Mutations in a minibinder designed against a bacterial CarD family transcriptional regulator

Target sequence: MKVEILGKRRNNLMFNTGDKVVYPLYGAGVIDAIEEHTVLGELQRYYIVRLLIGGMKVMVPVMPIKEQMKLRKIIEKDDMNRVMDVLENSQIPIIQDWKARYQTNLEKMKTGCIYKVAEVTKNLFCRNKEKGLSSAEKRLFETACSAITSEIAFVQDIGLEQANIMVSTILAQN

Starting binder sequence: QLEEVAAKMKERGLEEAYEKIKEAFEQNPDEVYALLYILLESAESPEDKQLVLEAHHLLRREYIRRRQ

The two are predicted to dock like this:
Amino acid sequence: MKVEILGKRRNNLMFNTGDKVVYPLYGAGVIDAIEEHTVLGELQRYYIVRLLIGGMKVMVPVMPIKEQMKLRKIIEKDDMNRVMDVLENSQIPIIQDWKARYQTNLEKMKTGCIYKVAEVTKNLFCRNKEKGLSSAEKRLFETACSAITSEIAFVQDIGLEQANIMVSTILAQN
Amino acid sequence: QLEEVAAKMKERGLEEAYEKIKEAFEQNPDEVYALLYILLESAESPEDKQLVLEAHHLLRREYIRRRQ
Repeated sequence: MKVEILGKRRNNLMFNTGDKVVYPLYGAGVIDAIEEHTVLGELQRYYIVRLLIGGMKVMVPVMPIKEQMKLRKIIEKDDMNRVMDVLENSQIPIIQDWKARYQTNLEKMKTGCIYKVAEVTKNLFCRNKEKGLSSAEKRLFETACSAITSEIAFVQDIGLEQANIMVSTILAQN
Repeated sequence: QLEEVAAKMKERGLEEAYEKIKEAFEQNPDEVYALLYILLESAESPEDKQLVLEAHHLLRREYIRRRQ
């Protein structure tokens, strides 16, 4: 089947239906479907990702594997110890300028890297204990916690409530 | 092509959707794919859905090109 073979070559997919993935800022989800649409005369494919928290769906274009930077698979279970270590022990110095602090934390969140998100989570947790958070910082902290919690829930195969308790307990250790 | 799609969207009452996609790519690009799903779910006709997809595709390509 020439068309079928060509389709496989042109549609080498980084992810498949059922895969657990992370979308930056929104956290972990599941690929519910891969949809095809003809757009401007060309076939375009989209991952339909259902987010664990809130159930929102996002529609991410399928791109060549080297360019598929907006999604990643959840981390391996063996890597979770490092995430927990960052949540417990991260000691990133607090940037004094409020605007620079907020922007630095936001850029870390936008990478989608769980270790950088964990750094932001711990940093804001400690700031909140010491001096409290602004409204913008509270929302960023909630975003960071939701992202970490959703990924932990999938990696450890536990419910969101248990994942929330795990994260809260570890953050409080220091 | 982008100007043609934008003009068609204005004619069909979709100018606000176009501007939302454009603003998202400029200010909140990580949120744009959630916006796409919402706009497609709310679109009234297959023609409107097609225009939303075309605008999103062209604006995404423009955004990627500027970020090289």

All structures and changes in binding described here are computed predictions, not measurements.

1. The first mutant is L36T+E54A+L58D+R60Y. In the starting binder, Leu36 on helix 3 packs against the target's Tyr46 and Met59. On helix 4, Glu54 and Leu58 rest on the target's Leu40, and Arg60 on its Pro61. Predicted binding is greatly reduced, and the starting design remains the current lead. No reliable complex is modelled, so the new side chains cannot be placed. Exchanging leucines for polar threonine and charged aspartate probably weakens hydrophobic packing, although no single mutation can be blamed.

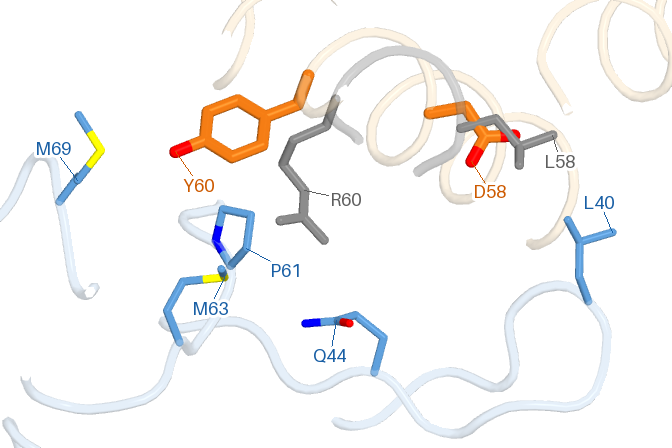
R60Y and L58D near target Leu40, Pro61 and Met63, with old side chains in gray, new ones in orange and target residues in blue. Here and below, any dashes link polar atoms that lie close in one sampled model; a bond that most other predictions lack is treated as absent in the text.

2. D30E+E31Q+L36I+Y37R alters helix 3. Binder Asp30 forms a backbone hydrogen bond with target Tyr23, touches Leu25 and makes a salt bridge with Lys70. Glu31 lies against target Tyr26, Leu36 against Tyr46 and Met59, and Tyr37 against Lys57 and Met59. By the model, this mutant is far less likely to bind, and it is dropped. Its position on the target is uncertain. Most of the mutations are conservative, but Y37R puts a positive charge where an aromatic ring met target Lys57, which is one possible cause.

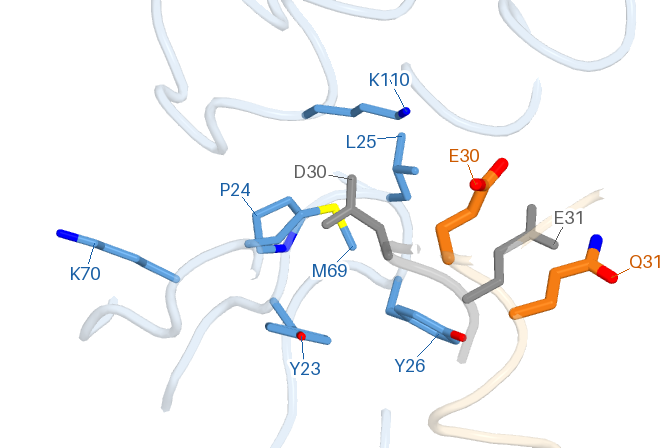
D30E and E31Q with target Tyr23, Leu25, Tyr26 and Lys70.

3. L53K changes a helix 4 leucine that sits against the target's strand residues His37, Val39 and Tyr46. The mutation is predicted to be severely damaging and is not kept. The model finds no dependable binding arrangement. Lysine would probably have to bury its charge on a largely nonpolar patch, giving up water without gaining an acidic partner.

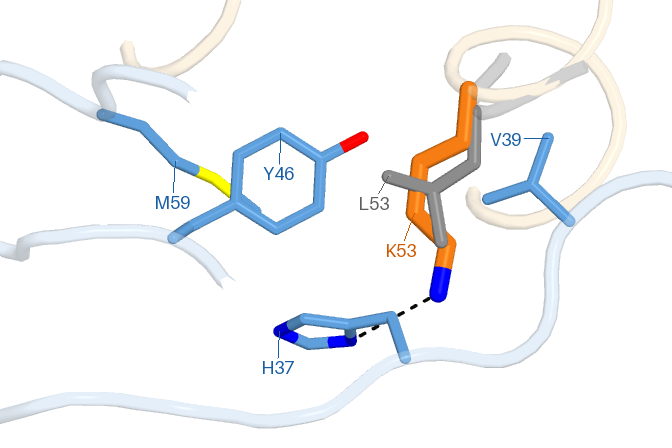
L53K with target His37, Val39, Tyr46 and Met59.

4. Y33D replaces a helix 3 tyrosine that packs against target Tyr23, Val60 and Pro61 and shares a backbone-to-backbone hydrogen bond with Met59. Predicted binding is improved, and the mutant becomes the current lead. Asp33 keeps the backbone bond, adds a hydrogen bond to target Tyr23, and lies against Tyr23, Met59 and Val60. Elsewhere, binder Ala34 gains contact with target Met56 and Glu54 with Val39, while Tyr37 loses Met59. The new hydrogen bond probably contributes, and the shorter side chain may let the helix settle differently against the strands.

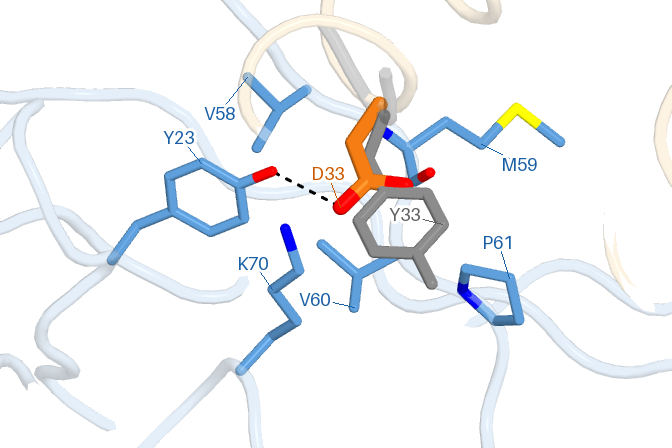
Y33D with target Tyr23, Val58, Met59, Val60 and Pro61.

5. E15S+R60F pairs a mutation on helix 2, where Glu15 has no lasting target contact, with one on helix 4, where Arg60 now touches target Pro61 and Met63. Predicted binding is stronger, so both are carried forward. Ser15 stays out of the interface, while Phe60 keeps the arginine's partners and reaches target Met69. Binder Ile64 also meets Met69, and Tyr37 gains target Ile48. An aromatic ring plausibly suits proline and methionine better than a charged group does, but the two mutations are not tested apart. The related tyrosine in mutant 1 came with too many other changes to offer a comparison.

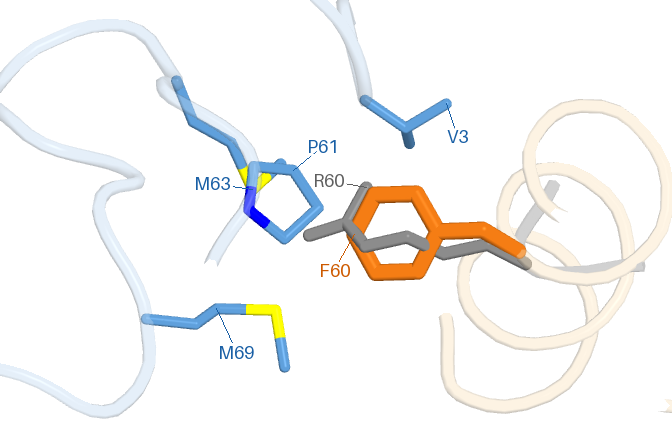
R60F with target Pro61, Met63 and Met69.

6. The next mutant is D30W+A34V+L58M+R61K. In the current lead, Asp30 touches target Leu25 and forms salt bridges with Lys70 and Lys110. Ala34 contacts target Met56, Leu58 contacts Leu40, and Arg61 has no regular partner. Predicted binding is much weaker, and the lead stands. Trp30 lies against target Leu25 and Lys110 and makes a backbone hydrogen bond with Tyr23, but cannot form salt bridges. Val34 shifts to target Val58, Met58 stays on Leu40, and Lys61 pairs with Glu42. Binder Leu36, Tyr37 and His57 lose target Tyr46, Val58 and Gln44, respectively. Lost charge pairing and extra bulk on helix 3 may together outweigh the new salt bridge.

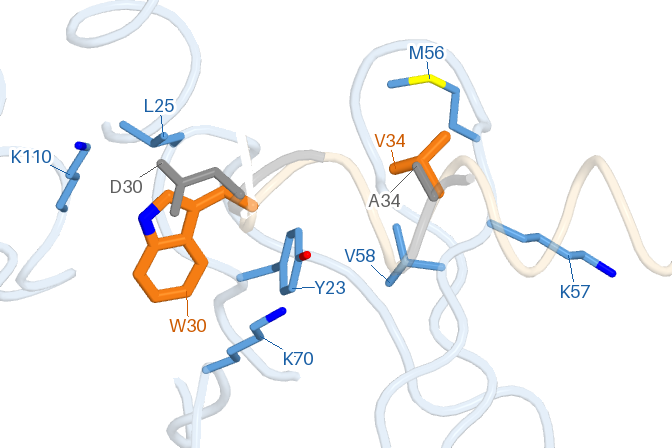
D30W and A34V with target Tyr23, Leu25, Met56, Val58, Lys70 and Lys110.

7. V52I adds a methylene group to a helix 4 residue that makes no consistent contact with the target. Predicted binding is essentially unchanged, and the mutation is not adopted. Ile52 likewise stays clear of the target, which probably explains the neutral result. Binder Leu36 loses its contact with target Tyr46 at no evident cost.

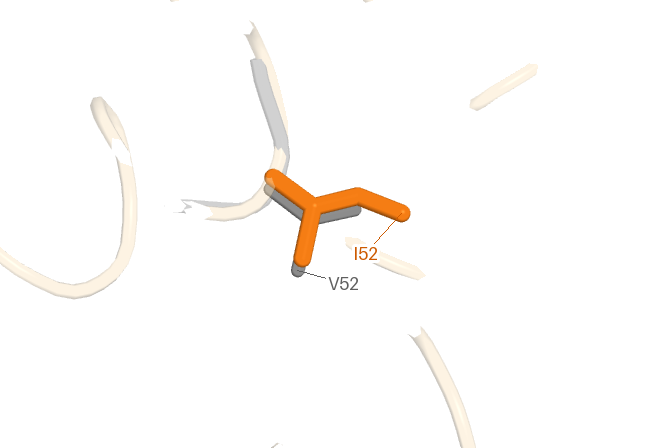
V52I, with no target residue near enough to be drawn.

8. D30H+Y37Q+E54G+H57F involves both interface helices. Binder Asp30 touches target Leu25 and pairs with Lys70 and Lys110, while Tyr37 lies over Ile48, Lys57 and Val58. Glu54 contacts target Val39 and Leu40, and His57 contacts Val39 and Gln44. The model rates binding as much less likely, and the mutant is discarded. No trustworthy complex emerges. The mutations remove an acid facing lysines, take away an aromatic packing surface and put helix-destabilizing glycine in helix 4, and any of these could contribute.

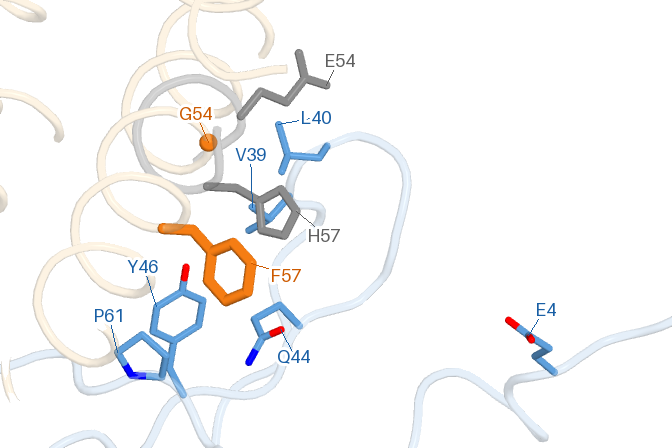
H57F and E54G with target Val39, Leu40, Gln44 and Tyr46.

9. In E11A+L40M, the binder's Glu11 is on helix 1, outside the interface, and its Leu40 is on helix 3, against target Met59. The pair is predicted to be tolerated without clear benefit, so the current lead is retained. Ala11 makes no steady contact, and Met40 takes over the packing on Met59, as suits a flexible hydrophobic side chain of similar size. Binder His57 gains target Leu40, whereas Asp30 loses its salt bridge with Lys70, Glu54 loses Val39 and Ile64 loses Met69. These shifts appear to have little net effect.

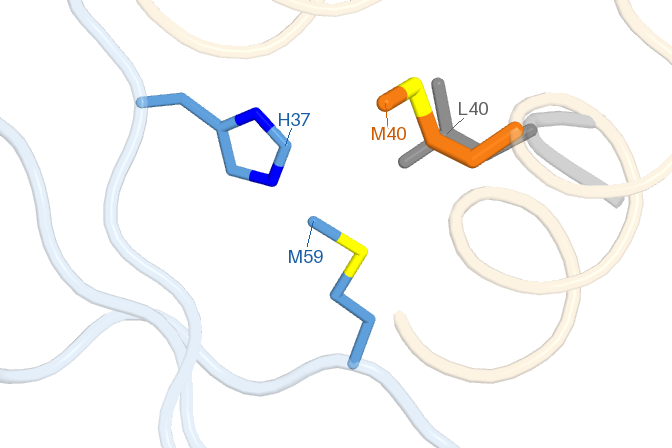
L40M with target His37 and Met59.

10. L36K+L40F+L53I+I64L changes four hydrophobic binder residues. Leu36 packs against target Tyr46 and Met59, Leu40 against Met59, Leu53 against His37, Val39 and Tyr46, and Ile64 against Met69. Predicted binding falls sharply, and none of the mutations is kept. The model cannot place this binder with confidence. Burying lysine at position 36 is a plausible cause, although the altered shapes at positions 40 and 53 may also disturb the fit.

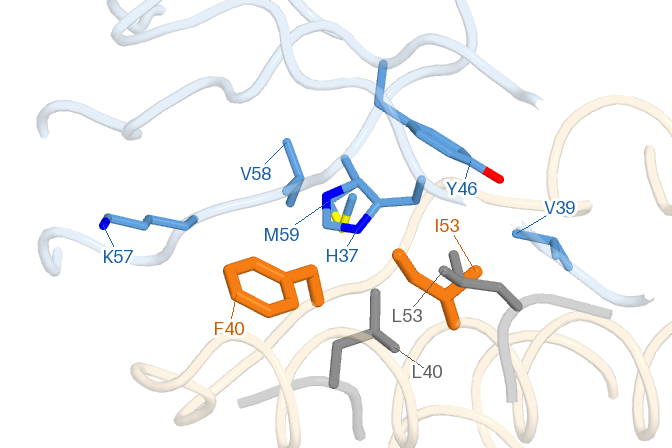
L53I and L40F with target His37, Val39, Tyr46 and Met59.

11. E11A+I38R+L40M+R67N repeats the mutations of mutant 9 and adds two, at Ile38 on helix 3 and Arg67 on helix 4. Of the original residues, only binder Leu40 steadily touches the target, at Met59. This mutant is more likely to bind, by the model, and becomes the current lead. Met40 keeps that contact and binder Tyr37 regains target Met59, while Ala11, Arg38 and Asn67 have no stable partners. Since E11A+L40M alone was neutral, the gain seems to need I38R, R67N or both. Their effect may be indirect, as they make no contacts that would explain it.

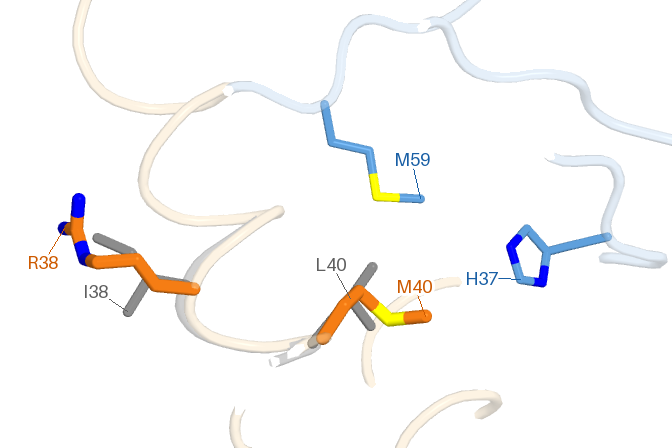
L40M and I38R, with target His37 and Met59.

12. L53Q puts a neutral amide in place of the binder leucine that contacts target His37, Val39 and Tyr46. The model predicts far weaker binding, and the leucine stays. Gln53 still touches His37 and Val39 but no longer Tyr46, while binder His57 picks up target Leu40. Together with L53K, this suggests that the patch needs a hydrophobic partner and that even an uncharged polar group is costly.

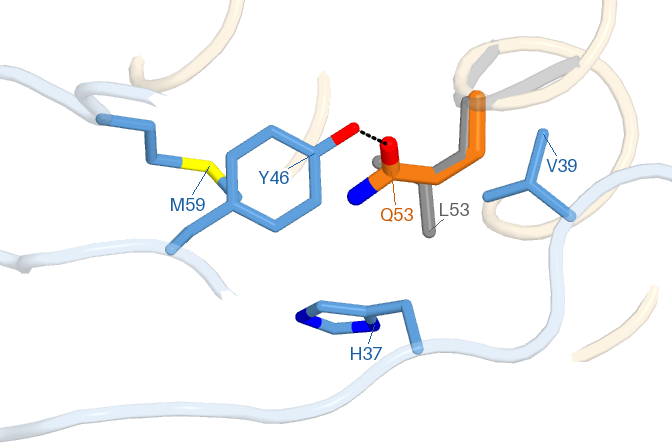
L53Q with target His37, Val39, Tyr46 and Met59.

13. P29Q+M40F alters helix 3 at Pro29, which only grazes target Lys70, and at Met40, which rests on target Met59. The combination is predicted to be damaging and is set aside. Gln29 remains marginal to the interface, and Phe40 contacts target His37 as well as Met59. Binder His57 gains target Leu40, but Glu41 comes close to the like-charged target Glu35. That repulsion, the rigid ring or the loss of proline near the start of the helix may offset the added packing.

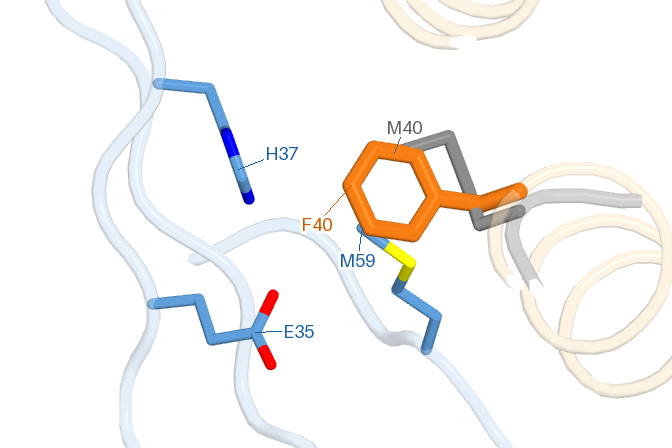
M40F with target Glu35, His37 and Met59.

14. L53I+L58D changes two helix 4 leucines, Leu53 against target His37, Val39 and Tyr46, and Leu58 against target Leu40. Predicted binding is reduced, leaving the current lead in place. The binder docks differently, with Ile53 against target Tyr26, Leu51 and Met56 and with Asp58 lacking a steady partner. Branching near the backbone at position 53, a charge at position 58, or both may unsettle the original arrangement.

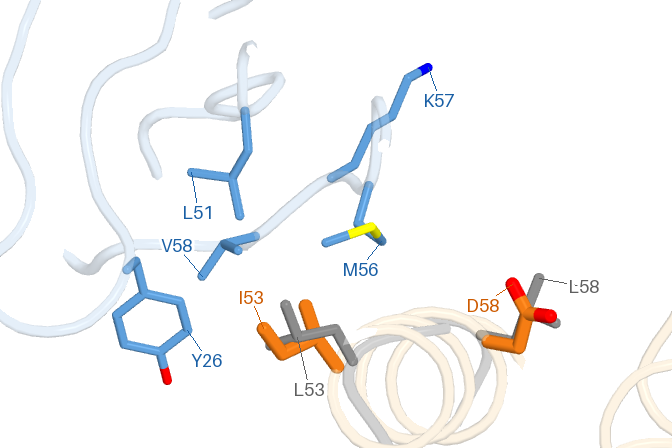
L53I and L58D, with the old binder superposed on the new pose, near target Tyr26, Leu51 and Met56.

15. Q50L+H57Y replaces two polar residues on helix 4. Gln50 hydrogen-bonds to the backbone of target Thr38, and His57 contacts target Val39 and Gln44. Predicted binding is far weaker, and the mutant is not taken forward. The binder again shifts, placing Leu50 against target Gly54 and Met56, and Tyr57 against Lys57 and Met59. Leucine's side chain cannot make the hydrogen bond, which may help hold helix 4 in register, but the larger ring at position 57 could also be responsible.

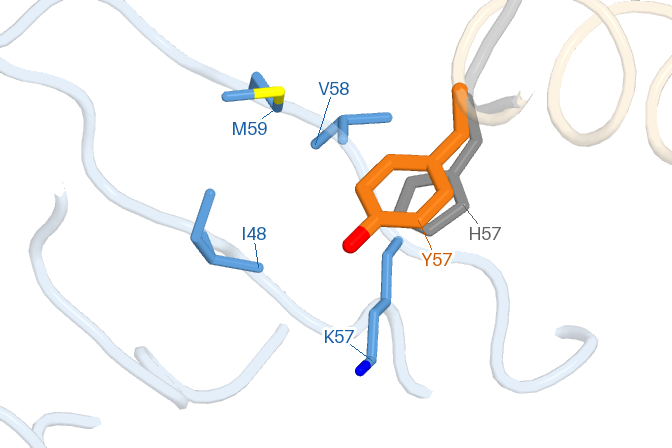
H57Y, with the old binder superposed on the new pose, near target Ile48, Lys57, Val58 and Met59.

The best design overall is mutant 11, which differs from the start by E11A+E15S+Y33D+I38R+L40M+R60F+R67N. Its predicted binding is much stronger than that of the starting design, and its interface is modelled with confidence.

Final binder sequence: QLEEVAAKMKARGLSEAYEKIKEAFEQNPDEVDALLYRLMESAESPEDKQLVLEAHHLLFREYIRRNQ

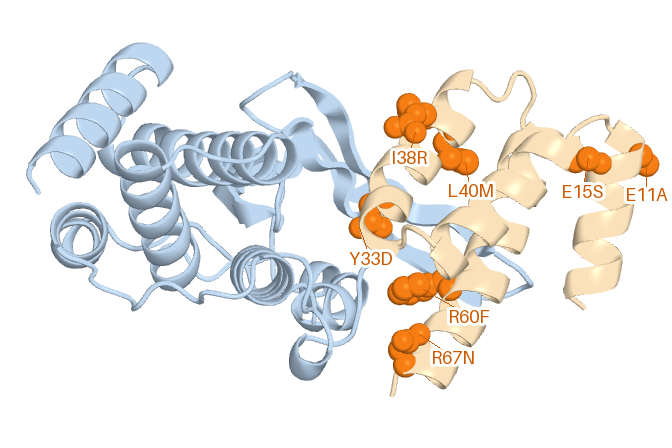
The final complex, with the target in pale blue, the binder in pale orange and side chains that differ from the start as orange spheres.

The predictions favor a binder that lays helices 3 and 4 across the target's strands, with hydrophobic packing held in place by polar contacts. The best-supported choices, each tested by single mutation, are Leu53 against target His37, Val39 and Tyr46, and Asp33, which hydrogen-bonds to target Tyr23 and the Met59 backbone. Binder Leu36, Tyr37 and either leucine or methionine at position 40 cover target Met59, with the tyrosine extending to Ile48, Lys57 and Val58. Small Ala34 meets target Met56, Leu58 meets Leu40, and aromatic Phe60 meets Pro61 and Met63. Among the polar residues, Asp30 supplies an acid for target Lys70 and Lys110, Gln50 bonds to the Thr38 backbone, and Glu54 and His57 flank Val39.

The predictions argue most clearly against polar or charged side chains at binder position 53. On the weaker evidence of combined mutations, they also disfavor polar residues at 36, aspartate at 58, phenylalanine at 40, and the loss of Asp30, Tyr37, Gln50 or His57.